# Side-chain replacements in a minibinder against ribonuclease H

Target, ribonuclease H: MTWHKGKNKKHWHKKRKPSPKPEYPPPKPGEVWYNVHTDGSSLGNPGPGGYGCVVRLGDTKLTLSKGYHLTTNNRMEIMAVIATLEEFGPNKRFNIFLDSQYTMDGATGWIFGWKKRNWMTGQGEPVKNKDLWEQLYDLLKENEVRWHKVPAHSGVPDNEEADQLAKAAAGSATDTDYGYLK

Starting binder, 93 residues: DRVDKEVRLRPGEDDEEFTVKARKDDDELEIRIESEGGSMKRILQGPVHVENADDWKDAEAAISRDDAGNLLVSVQPDDDDAKDDQVIEIVLL

A model of the two together, with the target as the first chain:
């Protein structure tokens, strides 16, 4: 009985810092920023999957999409970001809007610890989706990226379009996700 | 020759094909470039400002490569009435 109250006082009662909003300074005059919405989808998990990207620079719009015969939703979410950075980089600035908490947490936090520990867990196993996180880490070094979480099904047109592209690609899958099959 | 707009889109893979369409929209010409056969489907679209847009009904578009290997898109009004000063060249970098 007393231990329970002491435990409450010590560990679980310390307040978490409020989740910081991403704190980005205003763009400097003359800076060019790509505005990107990404999404991944799969039919089953695992199953056929795809990714979609809607990329805007000024009044120009580019979309990217690709489908895979057997993969996972999380892999497609990461691949969408990779595809964008590979297409337009290096040495570019991106505002990436996505609804994947897994991708957000990985890209803004976990990836740094994973790199430091040579992509190994504390259990001595490779980090899940290591192949994609390694690729993303390298691409993030070559570009300036700002991350924006979009609520799922929020009605944002470019987010909805990225979702539609991902689903269409999953339905017409043409490629093999070799990193999943390994 | 003369480049009126440069647009970021990496050159395609050897077996990747592109189709180009252009359509008038008020004072501008909406260009759409769509790929097939590559590792990934890519669609680029956006406006290009044209002088005397009211004279345009249709547009013809063609794609080629310049000496540096960049994709070059040429857009002109209908074939019978095109003039040199009405050809728009877009380089895809």
């Amino acid at each position: 009985m007393t231990w329970h109250k002491g435990k409450n006082k010590k560990h679980w009662h310390k307040k978490r810092k409020p989740s910081p909003k991403p704190e980005y300074p205003p763009p400097k005059p003359g800076e060019v920023w790509y505005n990107v919405h990404t999404d991944g989808s799969s039919l089953g998990n695992p199953g056929p999957g795809g990714y979609g990207c809607v990329v805007r620079l000024g009044d120009t719009k580019l979309t990217l999409s690709k489908g895979y015969h057997l993969t996972t939703n999380n892999r497609m979410e990461i691949m969408a970001v990779i595809a964008t950075l590979e297409e337009f980089g290096p040495n570019k600035r991106f505002n990436i809007f996505l609804d994947s908490q897994y991708t957000m947490d990985g890209a803004t936090g976990w990836i740094f610890g994973w790199k430091k520990r040579n992509w190994m867990t504390g259990q001595g196993e490779p980090v899940k989706n290591k192949d994609l996180w390694e690729q993303l880490y390298d691409l993030l070094k070559e570009n300036e990226v700002r991350w924006h979480k979009v609520p799922a099904h929020s009605g944002v047109p470019d987010n909805e379009e990225a979702d539609q592209l991902a689903k269409a690609a999953a339905g017409s899958a043409t490629d093999t996700d070799y990193g999943y099959l390994k | 020759d003369r480049v009126d707009k440069e647009v970021r889109l990496r050159p395609g893979e050897d077996d990747e094909e592109f189709t180009v369409k252009a359509r008038k929209d008020d004072d501008e010409l909406e260009i759409r470039i769509e790929s097939e056969g590559g590792s990934m489907k890519r669609i680029l679209q956006g406006p290009v400002h044209v002088e005397n847009a009211d004279d345009w009904k249709d547009a013809e578009a063609a794609i080629s490569r310049d000496d540096a290997g960049n994709l070059l898109v040429s857009v002109q009004p209908d074939d019978d009435d095109a003039k040199d000063d009405q050809v728009i060249e877009i380089v895809l970098l």

The site centres on a target strand running from Thr60 to Lys66. The binder's fourth strand lies alongside it, with Lys41, Ile43 and Gln45 making backbone hydrogen bonds to target Ser65, Thr63 and Lys61, respectively. Binder Met40, Arg42, Leu44 and Pro47 add packing. Two acidic target residues flank this pairing: Asp59, in a loop, forms a salt bridge with binder Lys5, and Glu87, in a helix, pairs with binder Arg10 and Arg42.

All structures and binding outcomes here are computed predictions, with nothing measured in an assay. Each trial makes one replacement in the incumbent, the best design so far, and is judged against it.

## Trial 1: Gly37 to Arg

Gly37 to Arg, in the binder's third strand, is predicted to impair binding severely. The glycine has no steady target contact, and the variant cannot be placed on the target with confidence, so the contacts offer no explanation. The starting design remains the incumbent.

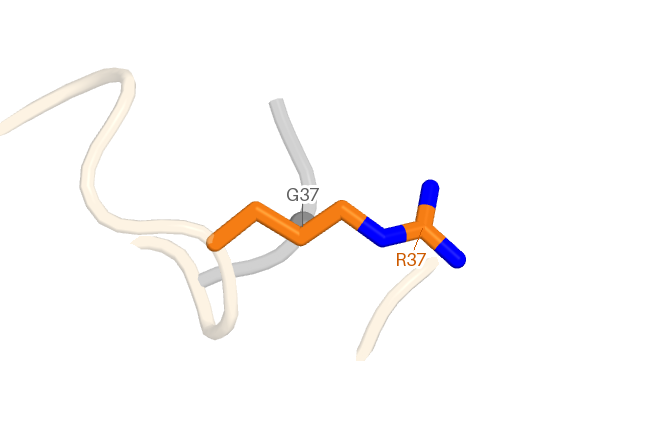
Gly37 to Arg, with the old side chain gray and the new one orange; target residues, blue in close-ups, are too distant to be drawn. Throughout, dashed lines are the polar contacts of just the one model drawn; the text counts only contacts that most of the models share.

## Trial 2: Leu44 to Glu

Leu44 to Glu is predicted to impair binding greatly. The leucine rests against target Thr60 and Leu62, whereas the glutamate variant has no reliable bound arrangement. A likely reason is the cost of pressing a charged carboxylate against a largely nonpolar patch. Leu44 stays.

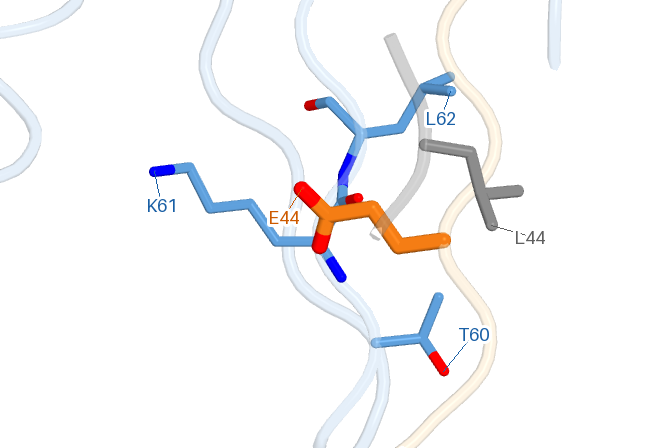
Leu44 to Glu, with target Thr60, Lys61 and Leu62.

## Trial 3: Pro47 to Asp

Changing Pro47 to Asp impairs predicted binding. Proline, late in the fourth strand, sits against target Asp59, while aspartate only grazes it. Lost packing may be responsible, perhaps compounded by two negative charges meeting. The replacement is dropped.

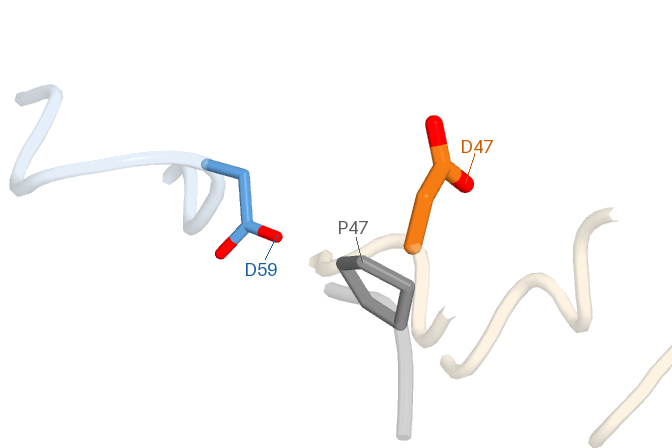
Pro47 to Asp, beside target Asp59.

## Trial 4: Pro47 to Asn

Pro47 to Asn is also predicted to impair binding. The neutral amide makes only marginal contact with target Asp59, so charge repulsion cannot explain both results. Losing the fit of the proline ring, or its restraint on the backbone, is the more plausible common cause. Pro47 is retained.

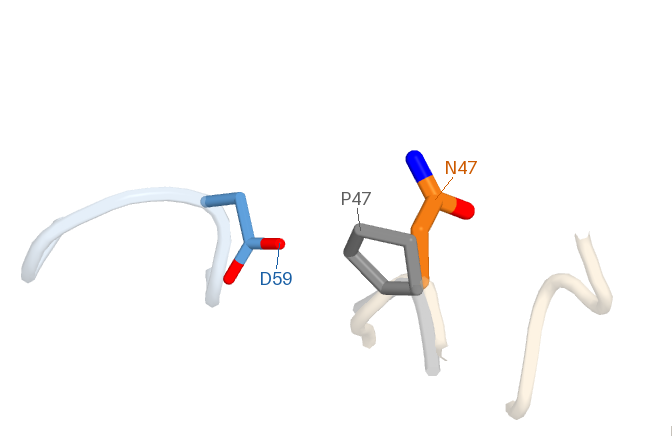
Pro47 to Asn, beside target Asp59.

## Trial 5: Ile43 to Leu

With Ile43 to Leu, modelled binding is sharply impaired. Isoleucine pairs through its backbone with target Thr63, and with leucine the binder's position becomes uncertain. Both residues offer the same backbone groups, but isoleucine branches at the beta carbon, which favors strand geometry and may help hold the pairing. Ile43 stays.

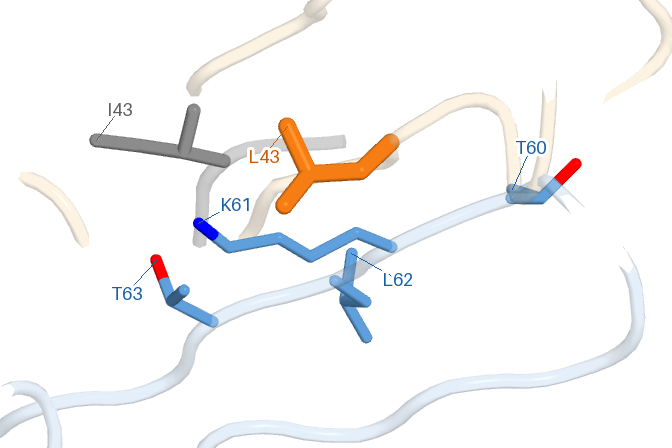
Ile43 to Leu, with target Thr60 through Thr63.

## Trial 6: Arg42 to Lys

Arg42 to Lys is predicted to impair binding strongly. Arginine both lies against target Leu64 and forms a salt bridge with Glu87. Lysine preserves the charge yet yields no dependable complex, suggesting that arginine's reach or its broad, flat guanidinium group matters. The incumbent is unchanged.

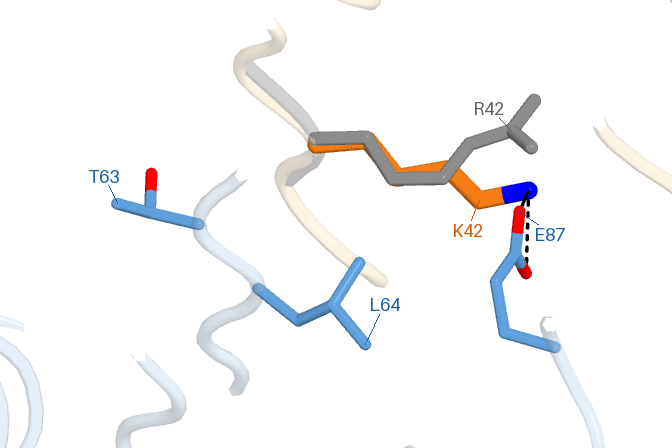
Arg42 to Lys, with target Thr63, Leu64 and Glu87.

## Trial 7: Lys41 to Asn

Lys41 to Asn brings a large impairment in predicted binding. Lysine's backbone hydrogen-bonds to that of target Ser65, while the variant lacks a well-defined placement. Asparagine could in principle make the same bond, so this contact does not account for the loss. Lys41 is kept.

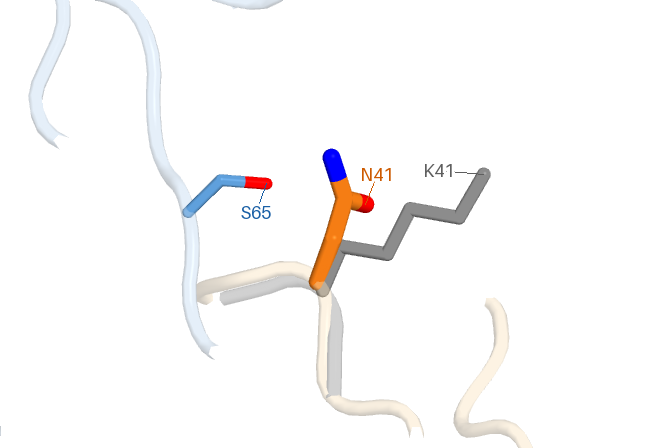
Lys41 to Asn, beside target Ser65.

## Trial 8: Lys41 to Ser

Lys41 to Ser is likewise predicted to impair binding severely. The pairing with target Ser65 can no longer be assigned, because the whole docking is in doubt. Lysine's length or charge may contribute something that neither short, neutral side chain supplies. The starting design stands.

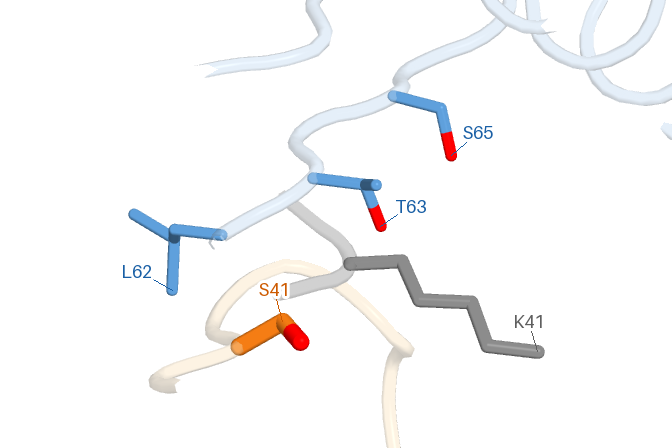
Lys41 to Ser, with target Leu62, Thr63 and Ser65.

## Trial 9: Met40 to Leu

Met40 to Leu greatly impairs computed binding. Methionine nestles among target Tyr51, Leu64 and Lys66, and no convincing complex emerges with leucine. Both are hydrophobic, so shape is the probable difference: a flexible, unbranched chain may fit where a shorter, forked one cannot. Met40 stays.

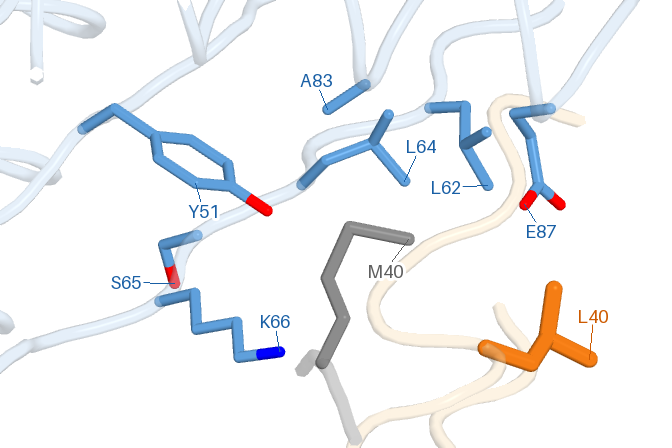
Met40 to Leu, with target residues including Tyr51, Leu64 and Lys66.

## Trial 10: Gly46 to Leu

Gly46 to Leu is predicted to improve binding. Glycine, in the fourth strand, only brushes target Asp59 and Thr60, whereas leucine settles against Thr60. The added side chain probably covers the nonpolar part of the threonine, extending the packing along the paired strands. This variant becomes the incumbent.

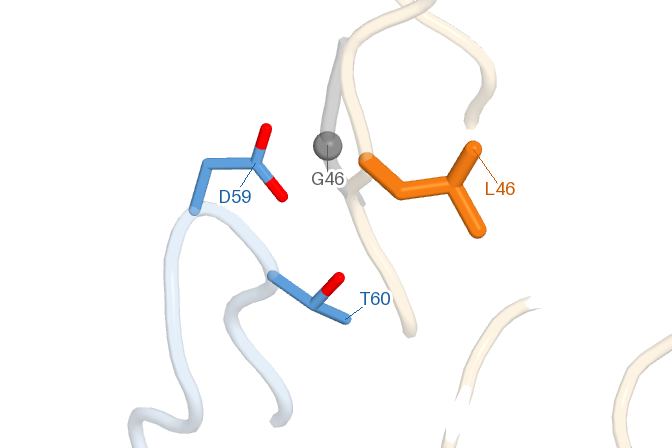
Gly46 to Leu, with target Asp59 and Thr60.

## Trial 11: Arg8 to Asp

Arg8 to Asp, in a binder loop, leaves predicted binding about the same. In the incumbent, arginine just skims target Glu87 and Phe88, and aspartate makes similarly faint contact with target Tyr34 and Leu57. Binder Val7 also loses its packing against target Leu57, and binder Arg10 its backbone hydrogen bond to Glu87. These contacts appear to carry little weight. The incumbent keeps Arg8.

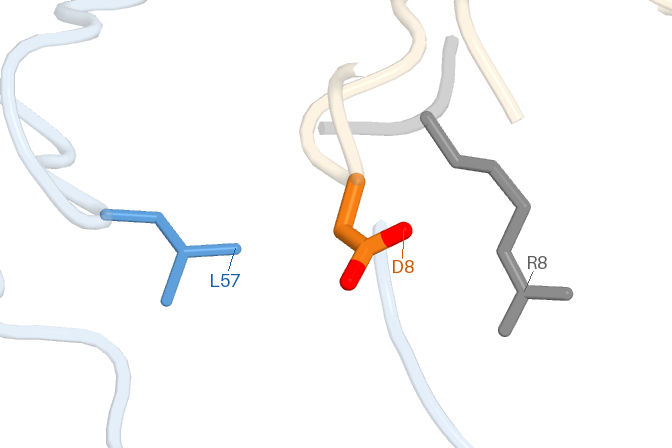
Arg8 to Asp, with target Leu57.

## Trial 12: Asp4 to Leu

Asp4 to Leu, in the first strand, is predicted to leave binding essentially unchanged. Neither residue engages the target steadily, so the added hydrophobic group presumably has nothing to cover. The contact between binder Val7 and target Leu57 again disappears without evident cost. The replacement is not carried forward.

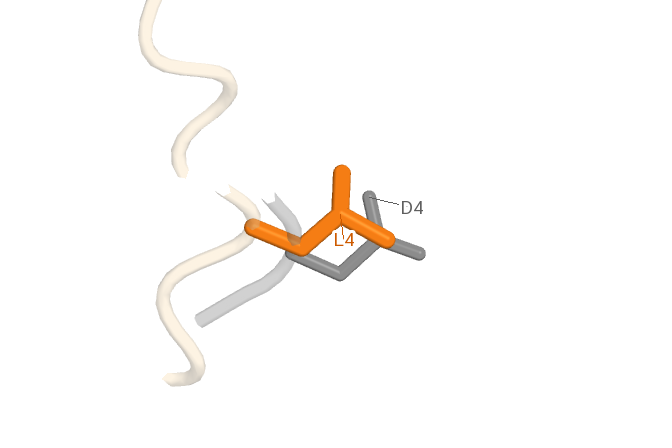
Asp4 to Leu, with no target residue near enough to be drawn.

## Trial 13: Leu46 to Phe

Leu46 to Phe improves predicted binding. Phenylalanine lies against target Thr60, just as leucine does. With the partner unchanged, the gain may come from the broad aromatic ring covering it more fully, consistent with the progression from glycine to leucine to phenylalanine. The Phe46 design takes over as incumbent.

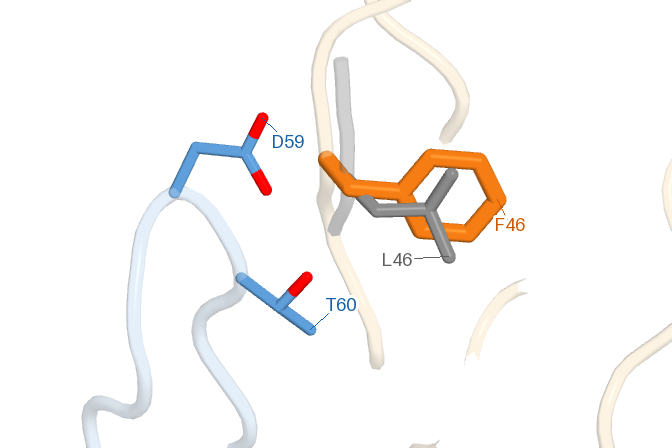
Leu46 to Phe, with target Asp59 and Thr60.

## Trial 14: Gly37 to Arg

Gly37 to Arg, now made in the Phe46 design, is predicted to improve binding. Where glycine has no lasting contact, arginine forms a salt bridge with target Glu87, which plausibly supplies the gain. Nearby, target Lys66 acquires a hydrogen bond to the backbone of binder Gly38 and loses one to binder Ser39.

The same replacement has the opposite outcome in trial 1, and the two backgrounds differ only at position 46. Packing by Phe46 may steady the complex enough for the arginine to be useful, though the contacts do not establish this. Arg37 joins Phe46 in the incumbent.

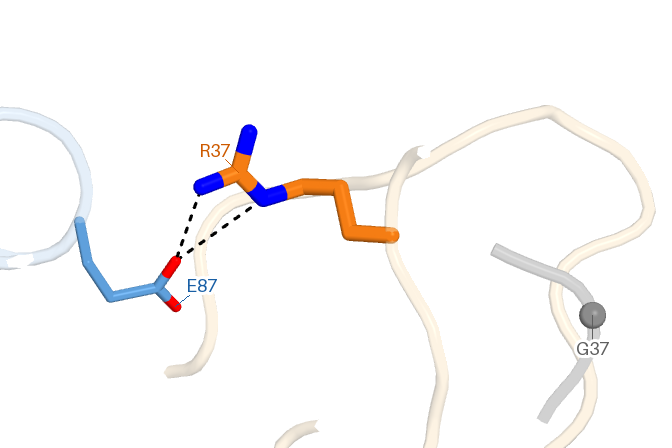
Gly37 to Arg, with target Glu87.

## Trial 15: Pro47 to Ala

Pro47 to Ala is predicted to impair binding. Proline's packing against target Asp59 gives way to no steady contact at all. Acidic, neutral polar and small nonpolar replacements all fall short, which points to the ring itself as the useful feature. Pro47 stays.

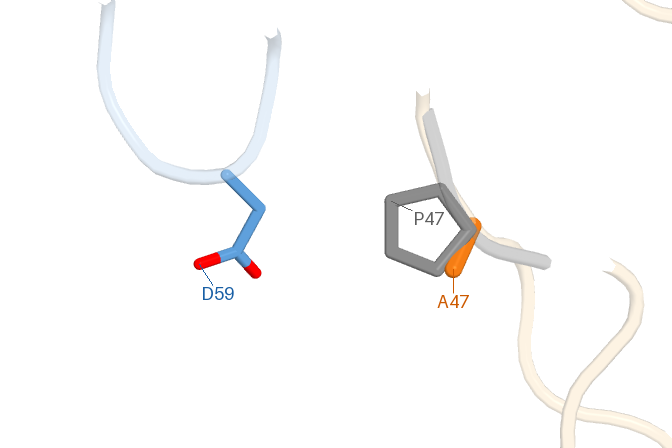
Pro47 to Ala, with target Asp59.

## Trial 16: Arg42 to Met

Arg42 to Met heavily impairs modelled binding. In place of arginine's contacts with target Leu64 and Glu87, there is no trustworthy bound structure. Methionine could offer nonpolar packing but cannot form the salt bridge. Together with the lysine result, this suggests a need for both arginine's charge and its shape. Arg42 is retained.

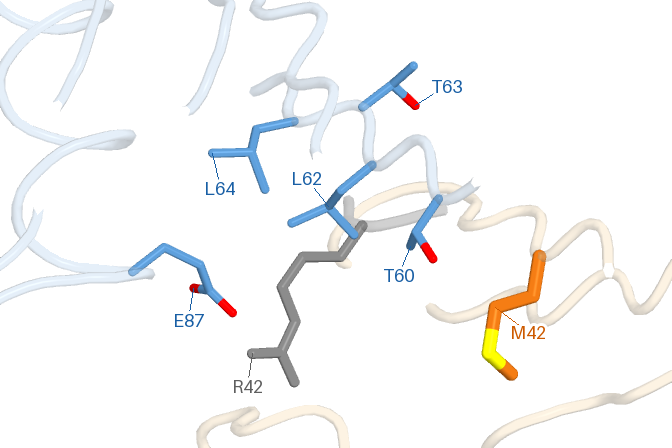
Arg42 to Met, with target residues including Leu62, Leu64 and Glu87.

## Trial 17: Lys41 to Ile

Lys41 to Ile is predicted to impair binding severely. The incumbent pairs here with the backbone of target Ser65, while the variant's placement is unresolved. Isoleucine suits strands well, so poor strand preference cannot explain all three losses at this position. Each removes a long, positively charged side chain, though the contacts do not show why that matters. Lys41 stays.

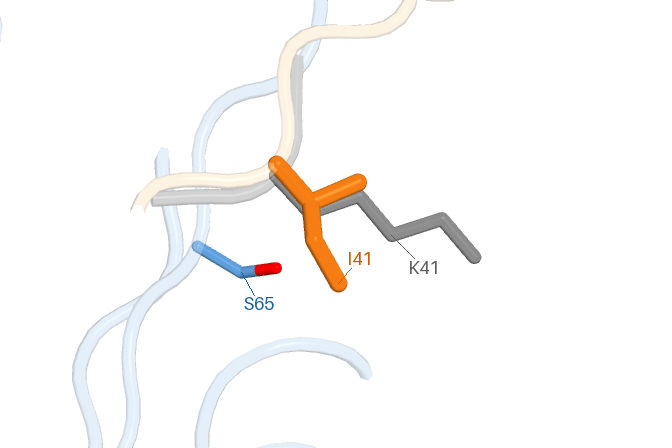
Lys41 to Ile, beside target Ser65.

## The final design

The best design is the incumbent from trial 14: DRVDKEVRLRPGEDDEEFTVKARKDDDELEIRIESERGSMKRILQFPVHVENADDWKDAEAAISRDDAGNLLVSVQPDDDDAKDDQVIEIVLL

It differs from the start by Gly37 to Arg and Gly46 to Phe. Together these are predicted to improve binding greatly, and the interface is modelled with confidence.

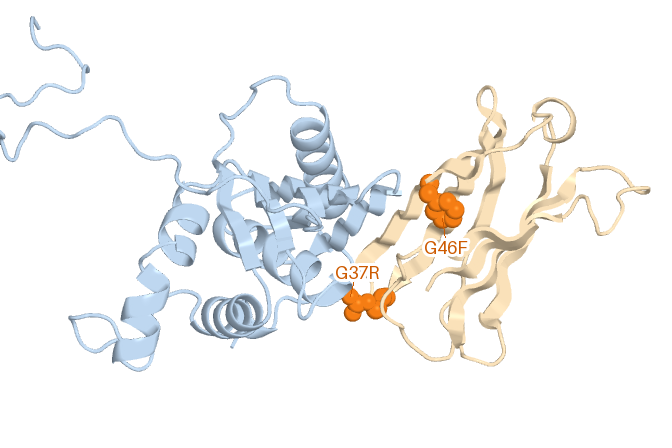
The whole final complex, with the target pale blue, the binder pale orange, and the changed side chains, Arg37 and Phe46, as orange spheres.

## What this target wants from a binder

The predictions favor a binder strand whose positions 41, 43 and 45 pair with the backbone of target Ser65, Thr63 and Lys61. Side chains matter even at these backbone contacts, with lysine preferred at 41 and beta-branched isoleucine at 43. For packing, they favor flexible Met40 against target Tyr51, Leu64 and Lys66, nonpolar Leu44 on target Leu62, and Pro47 against target Asp59. Position 46 does best with a large hydrophobic group over target Thr60, phenylalanine leading those tried.

Around target Glu87, the preference is for arginine at binder position 42 and, with Phe46 present, at 37. Binder positions 4 and 8 each tolerate the one replacement tested, without predicted gain.

The predictions argue against a carboxylate at 44, a bare glycine at 46, and giving up Lys41 or Pro47. They also warn against treating similar residues as interchangeable, since Met40 to Leu, Arg42 to Lys and Ile43 to Leu each carry a large predicted cost in the starting design.